Q: The target is shikimate kinase from Chloroflexota, with this sequence: MWSGGLATNIVLAGFMGAGKTTVGRLVAHRLGWPFVDADDEIVARAGMSIPEIFARYGEAHFRQIEREVCAELARREHTVIATGGGALVDETNLKTMLASGLVVCLRVSAEAVAERLEGQEGRPLLKGDWRALLERRRPAYDAIPYQIDTTGKSPEAVADEIVTLWQTQNVSA

The starting binder is a nanobody, numbered sequentially along its chain: QVQLQESGGGLVQPGGSLRLSCAASGTTSDYGSFGWYRQAPGKERELVASIFRSGITLYAESVEGRFTISRDNVKNTLYLQMNSLKPEDTAMYYCRDNWRQSWGQGTQVTVSS

Here is the predicted structure of the unmutated complex.
């Protein structure tokens, strides 16, 4: 008998500005599940910010920690997990999360990101050319089986789509 | 569940060394990272060092180069080697199983002349 279970988690992927935290909290509230942000877990366990990890230990160290945290989160059940923008670019992390639950990429256009970042208060710090970063990561995002375009939708509408998708996958399984 | 017991604290002169131990009972080998934390009187508890399942370690800037975290998976024991101790290192020291969010009861370290 297979001990491999049905998918039990909902995992949100996508570029910065796609609304993963806001939507993730709404989905978790709707299902009565906990919500976890993978980057927050990394910070808590490292005792320092992600930029500090990069500065003191380097990106390779950060990515190995990220892989361990992803593996731990994937072992939870009935949890909504928001991942950092680069986390599921790593094929190991993507495979781990696909085995643990429904992985959904929240799509956002470059134009929508630009409006959110360039025309609004509280700039999230442009530490480089984010447009180039988005384009480099797009193939990895496109490889995620389930995509939801967030353009022109409220966070509540996006959350409704995710809950519906999850219910459909669990019924037809 | 996991029970954690710290030992090895005590009084030491500045510049001295101590080795703290944290014995874990129960099954802890499947997951997770462990950490050493400390709390000085009137201050919040702070992370001193972390060790991950892969063996990766991270340290608070204030102790880097002086403290070494390690674990012995056969004995289920977490260690903190503390060298070049300073009065600022005086605190109650706690170990934590980050996966189960379990704390030990603490061991006092006092560094004074």
């Amino acid at each position: 008998m297979w001990s491999g279970g049905l998918a039990t988690n909902i995992v949100l992927a996508g570029f910065m500005g796609a609304g993963k935290t806001t939507v993730g909290r709404l989905v978790a509230h709707r299902l009565g599940w906990p919500f976890v942000d993978a980057d927050d877990e990394i910070v808590a366990r490292a005792g320092m910010s992600i930029p500090e990890i990069f500065a003191r230990y380097g990106e390779a160290h950060f990515r190995q920690i990220e892989r361990e945290v992803c593996a731990e989160l994937a072992r939870r059940e009935h949890t909504v997990i928001a991942t950092g923008g680069g986390a599921l670019v790593d094929e190991t992390n993507l495979k781990t999360m696909l085995a643990s639950g429904l992985v959904v990429c929240l799509r956002v256009s470059a134009e929508a990101v630009a409006e959110r970042l360039e025309g609004q208060e509280g700039r999230p710090l442009l530490k480089g050319d984010w447009r180039a970063l988005l384009e480099r990561r797009r193939p990895a995002y496109d490889a995620i089986p389930y995509q939801i375009d967030t353009t022109g939708k409220s966070p509540e509408a996006v959350a409704d789509e995710i809950v519906t998708l999850w219910q459909t996958q669990n019924v037809s399984a | 569940q996991v029970q954690l017991q710290e030992s090895g604290g005590g009084l030491v002169q500045p510049g001295g060394s101590l080795r703290l131990s944290c014995a874990a009972s129960g099954t802890t080998s499947d997951y997770g990272s462990f950490g050493w934390y400390r709390q000085a009187p009137g201050k919040e508890r702070e992370l001193v060092a972390s060790i991950f399942r892969s063996g990766i370690t991270l340290y608070a800037e204030s102790v880097e180069g002086r403290f070494t975290i390690s674990r012995d998976n056969v004995k289920n024991t977490l260690y903190l080697q503390m060298n070049s101790l300073k009065p600022e290192d005086t605190a109650m020291y706690y170990c934590r199983d980050n996966w189960r969010q379990s704390w030990g009861q603490g061991t006092q370290v006092t560094v004074s002349s």

A: All structures and binding effects here are model predictions, and experiments might show something different.

Q: What happens in the first trial, with the binder changed from S to G at position 50 and L to N at position 58?

A: The pair is predicted to impair binding, so the starting design remains the current lead. In CDR2, glycine gives up the serine's hydrogen bond to the backbone of target R45. Binder N58 bonds to the backbone of target R45 and A46, but where leucine rests against target A46, M48, Y57 and I65, it packs only against A46. The new bonds probably cannot repay that lost nonpolar contact.

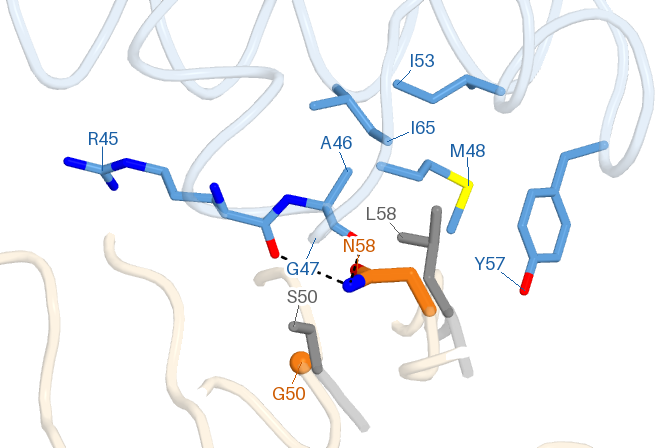
Positions 50 (S to G) and 58 (L to N), with old side chains gray, new ones orange, and target residues including R45, A46 and M48 blue. Throughout, dashed lines are the polar contacts of just the one model drawn; some don't hold up in repeat predictions, and the text doesn't count them.

Q: What about G to K at position 32 with F to M at position 52?

A: This comes out far behind in the prediction. In the current lead, G32 in CDR1 only grazes target E72, while F52 in CDR2 lies against target R45 and I65. The variant cannot be placed reliably, so crowding by lysine and loss of the ring's packing are only possible explanations.

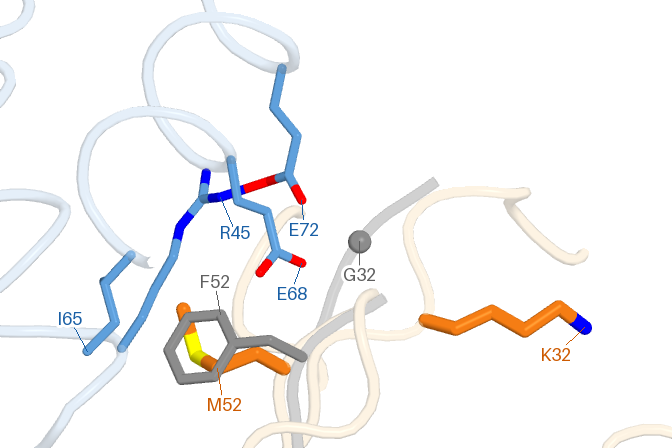
Positions 32 (G to K) and 52 (F to M), with target R45, I65, E68 and E72.

Q: And S to E at position 33 with F to L at position 52?

A: Predicted binding is greatly impaired. Binder S33 in CDR1 sits at the edge of contact with target R45 and E72, so a longer, acidic side chain might be crowded or repelled by E72. The binder also loses its F52 ring, and without a trustworthy pose the two effects cannot be separated.

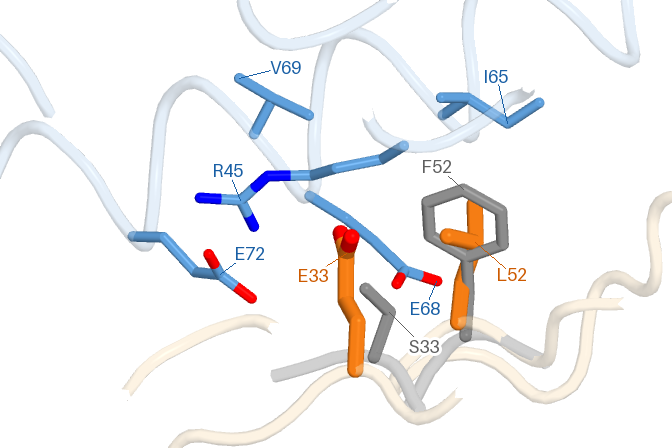
Positions 33 (S to E) and 52 (F to L), overlaid on the earlier pose beside target R45, I65 and E72.

Q: How do Y to F at position 31 and L to F at position 58 fare?

A: They come out about level in the prediction and are not kept. Binder position 31 loses a glancing contact with target R75. Binder F58 retains the leucine's partners and reaches target I53, suggesting room for a larger hydrophobic group. Elsewhere, binder N98 gains contact with target R45, but binder Y59 loses its backbone hydrogen bonds to target R56 and Y57, so gains and losses may cancel.

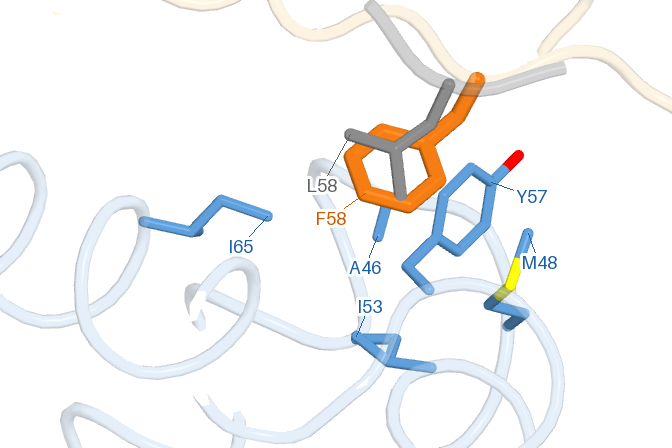
L to F at position 58, among target A46, M48, I53, Y57 and I65.

Q: What follows from S to Y at position 54 and Y to K at position 59?

A: The design falls far behind in the prediction. In the current lead, S54 holds target E68 through both backbone and side-chain hydrogen bonds, and the backbone of binder Y59 bonds to target R56 and Y57. A bulky tyrosine may not reproduce the serine's close fit, but no dependable pose shows which change matters.

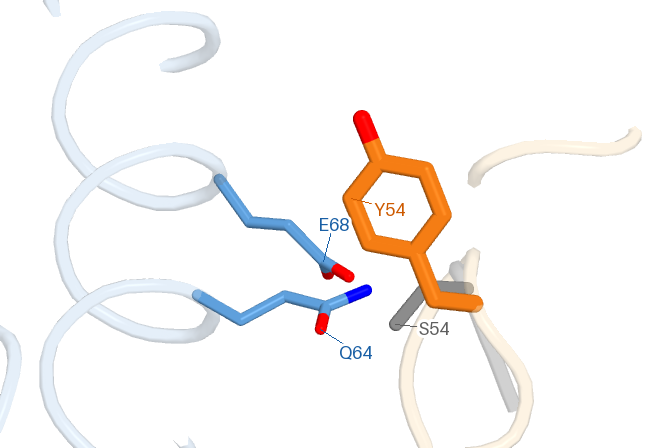
S to Y at position 54, overlaid on the earlier pose with target Q64 and E68.

Q: Suppose S to E at position 33 is paired with F to M at position 52?

A: That is predicted to impair binding severely, and leaves the binder's placement uncertain. Glutamate at 33 has now fared badly alongside two different replacements at 52. It may be unwelcome near target R45 and E72, although both trials also remove the binder's ring from target R45 and I65.

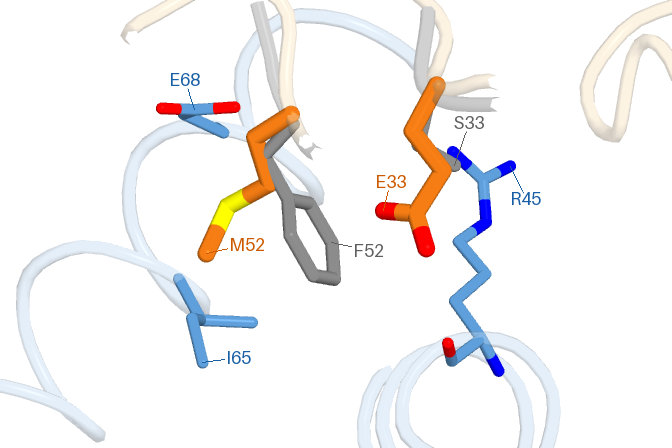
Positions 33 (S to E) and 52 (F to M), overlaid on the earlier pose with target R45, I65 and E68.

Q: What do S to T at position 54 and L to D at position 58 do?

A: They put the design far behind in the prediction, with no reliable pose. Aspartate would bring a charge into the largely nonpolar patch around target M48, Y57 and I65, where shedding water is probably costly. Threonine keeps a hydroxyl, but its extra methyl could disturb the bonds to target E68.

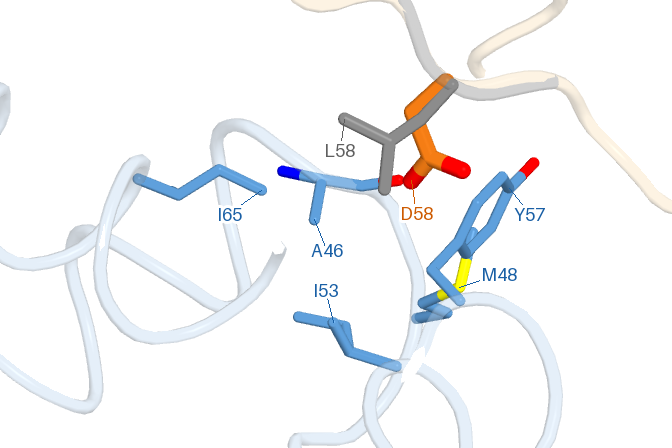
L to D at position 58, overlaid on the earlier pose among target A46, M48, Y57 and I65.

Q: And F to Y at position 52 with L to S at position 58?

A: A large impairment of binding is predicted. Tyrosine adds a hydroxyl to a ring that sits against target R45 and I65, while serine seems too small and polar to cover the leucine's patch. Either could contribute, and the variant's own contacts are unresolved.

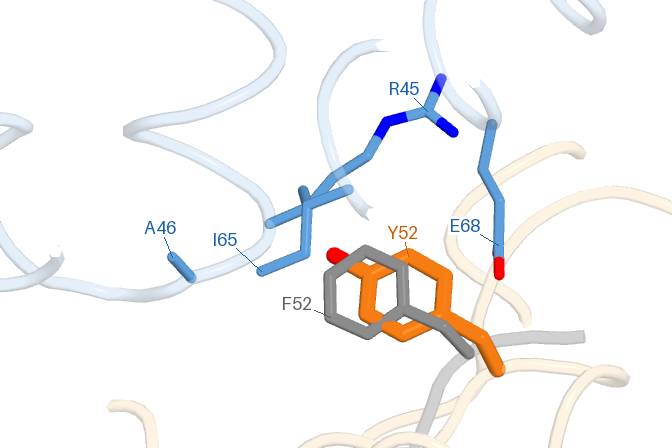
F to Y at position 52, overlaid on the earlier pose near target R45, I65 and E68.

Q: What about R to D at position 53 and Q to K at position 101?

A: These are predicted to improve binding, and both enter the current lead. Binder D53 keeps the backbone hydrogen bond to target E68, despite bringing two negative charges close together. Position 101 in CDR3 has no lasting target contact before or after. Framework L47 gains contact with target G47, but the contacts do not really explain the improvement.

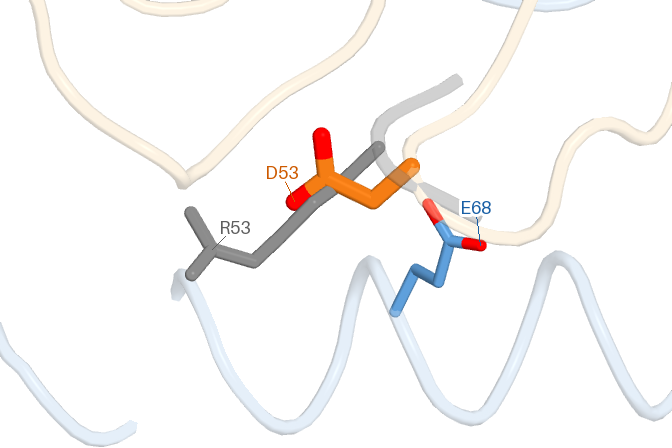
R to D at position 53, beside target E68.

Q: How does the design respond to F to L at position 52 and W to V at position 99?

A: It comes out ahead in the prediction, and both changes are carried forward. Binder L52 keeps the ring's contacts with target I65 and E68 but lets go of R45. In CDR3, tryptophan's packing against target E72 gives way to valine's faint touch on target R45.

Binder S33 now lies against target R45 and bonds to its backbone, while binder S50 loses its own bond there. Binder L47 shifts from target A46 to M48, and binder E61 leaves target R56. Smaller side chains may let the surfaces settle differently. Leucine is evidently acceptable at 52 in this setting, which casts more suspicion on its earlier partner, glutamate at 33.

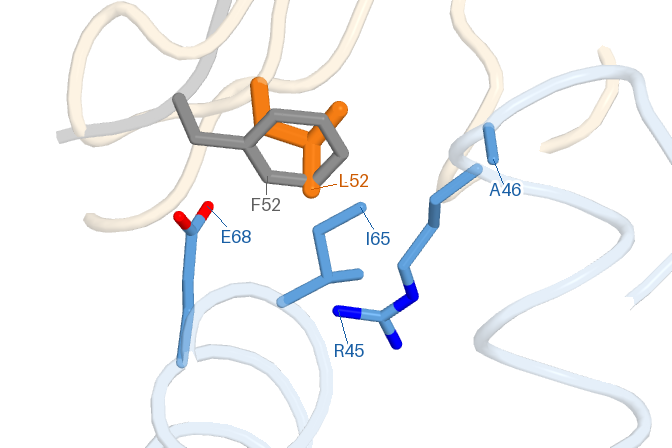
F to L at position 52, with target R45, A46, I65 and E68.

Q: What comes of S to A at position 33 and N to S at position 98?

A: Predicted binding improves, making this the current lead. Both binder positions give up hydrogen bonds to the backbone of target R45 but stay packed against that residue. Binder S50, L52 and K101 gain contacts with target A46, R45 and A44, respectively. Binder L47 leaves target M48, and the charge of binder D53 no longer sits close to target E68. Trimming both side chains may allow a closer fit that outweighs the lost bonds.

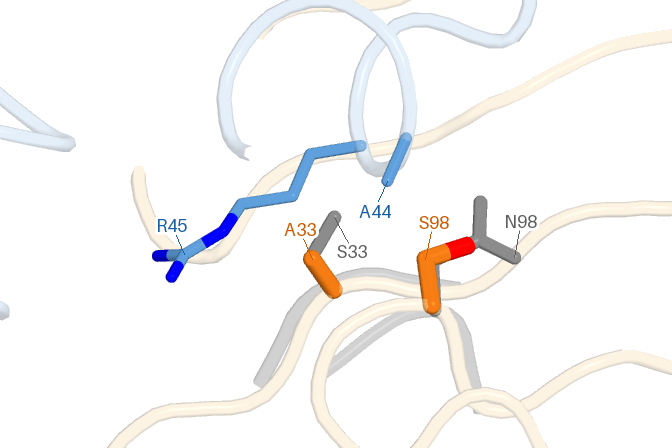
Positions 33 (S to A) and 98 (N to S), beside target A44 and R45.

Q: And Y to N at position 31 with Y to E at position 59?

A: That pair comes out behind in the prediction. In the current lead, Y31 spans target R45, E68 and E72 and hydrogen bonds to E68, whereas the shorter asparagine reaches only E72. Binder D53 also ends up near the like charge of target E68 again. Binder E59 preserves the backbone bonds to target R56 and Y57, so losing the ring at 31 is the likelier cause.

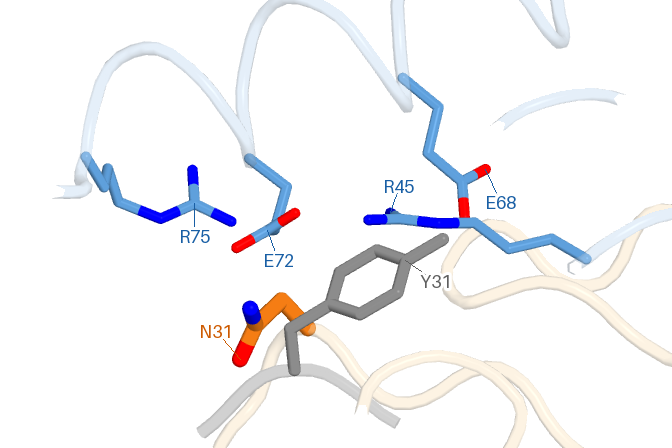
Y to N at position 31, with target R45, E68, E72 and R75.

Q: What is the effect of S to N at position 50 and K to E at position 101?

A: They are predicted to impair binding greatly. In the current lead, K101 forms a salt bridge with target E41 and touches target A44. Glutamate does neither, plausibly because E41 repels it. Binder N50 adds a bond to the backbone of target R45 and keeps the one to A46, but loses the serine's packing there. Binder Y31 also lets go of target R45 and E68, while binder D53 nears the charge of E68, so the disruption extends beyond the changed sites.

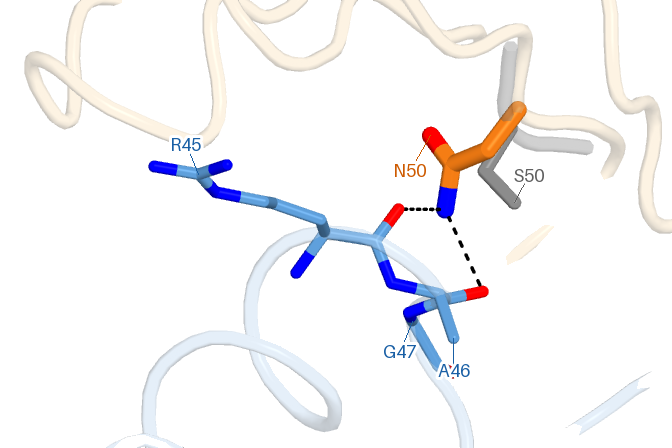
S to N at position 50, beside target R45, A46 and G47.

Q: How about L to M at position 52 and L to V at position 58?

A: The prediction puts this behind the current lead. Binder M52 trades contact with target E68 for A46, and the shorter V58 no longer reaches target I65. Binder T57 gains a backbone bond to target H61, but binder Y31 again loses target R45 and E68, and binder D53 again approaches E68. Both replacements are hydrophobic, which suggests that shape and reach matter too.

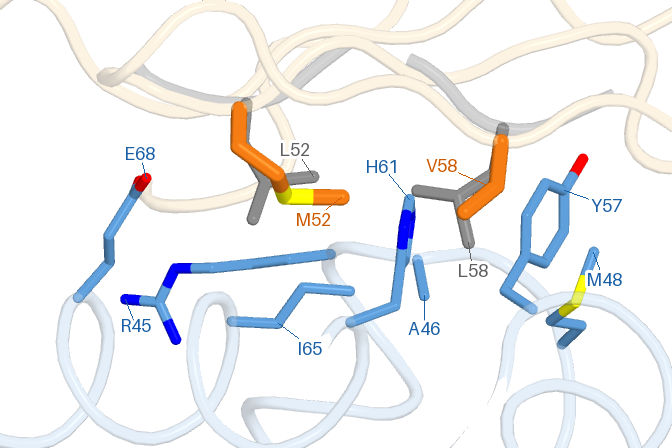
Positions 52 (L to M) and 58 (L to V), among target R45, A46, M48, I65 and E68.

Q: What happens with L to Q at position 52 and I to K at position 56?

A: This lands far behind in the prediction, without a credible pose. In the current lead, L52 covers target R45, I65 and E68, and I56 covers target H61, Q64 and I65. Putting a polar amide and a charge around nonpolar target I65 probably spoils that shared packing.

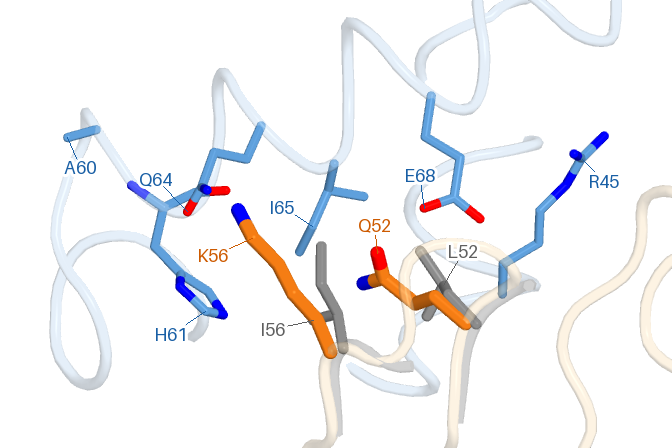
Positions 52 (L to Q) and 56 (I to K), overlaid on the earlier pose with target R45, H61, Q64 and I65.

Q: And A to Y at position 33 with V to D at position 99?

A: Binding is predicted to be heavily impaired. Binder A33 and V99 both nestle against target R45. Tyrosine may be too bulky there, and aspartate, though it could in principle pair with arginine, removes a nonpolar surface. The variant's placement is too uncertain to say more.

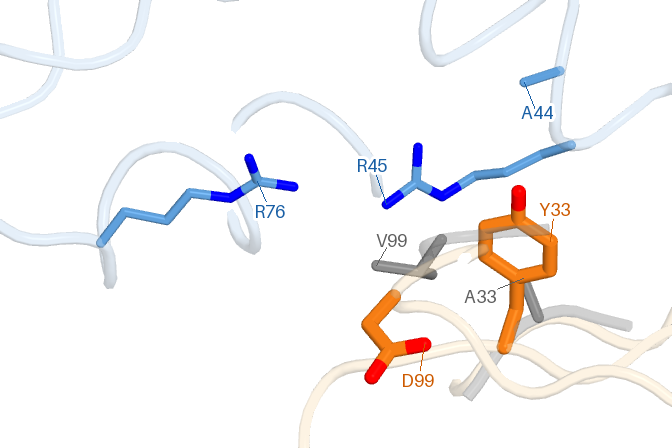
Positions 33 (A to Y) and 99 (V to D), with target A44, R45 and R76.

Q: Which design is best overall?

A: It carries S to A at position 33, F to L at 52, R to D at 53, N to S at 98, W to V at 99 and Q to K at 101. It comes out far ahead of the start in the prediction, with a confidently modelled interface. Its sequence is: QVQLQESGGGLVQPGGSLRLSCAASGTTSDYGAFGWYRQAPGKERELVASILDSGITLYAESVEGRFTISRDNVKNTLYLQMNSLKPEDTAMYYCRDSVRKSWGQGTQVTVSS

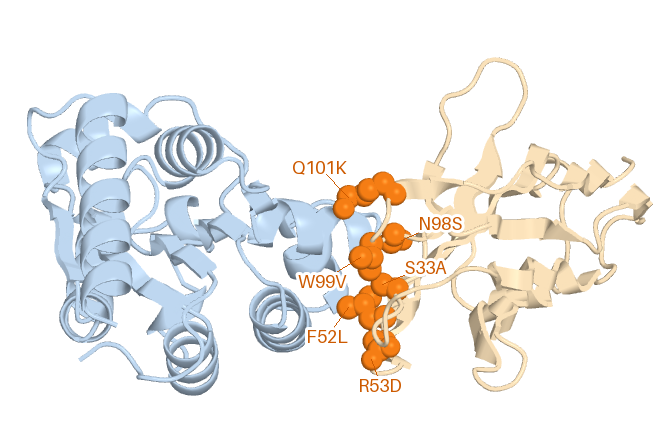
The whole final complex, with the target pale blue, the binder pale orange and side chains that differ from the start as orange spheres.

Q: What does this target want from a binder?

A: The predictions favor a hydrophobic CDR2 core, with binder L52, I56 and L58 gathered around target I65, and position 58 also covering target A46, M48 and Y57. Phenylalanine appears tolerated at 58. Polar anchors flank this core: binder S54 and the backbone of D53 bond to target E68, the backbone of binder Y59 bonds to target R56 and Y57, and framework E64 pairs with target R56.

Around target R45, they favor compact side chains at binder positions 33, 98 and 99, plus a tyrosine at 31 that also reaches target E68. A lysine at binder position 101 complements target E41.

Designs fare worse with polar or shorter side chains at 58, polar ones at 52 and 56, bulk at 32, 33 or 54, or acids at 33, 99 or 101. Because the changes come in pairs, each of these single-position preferences remains an inference.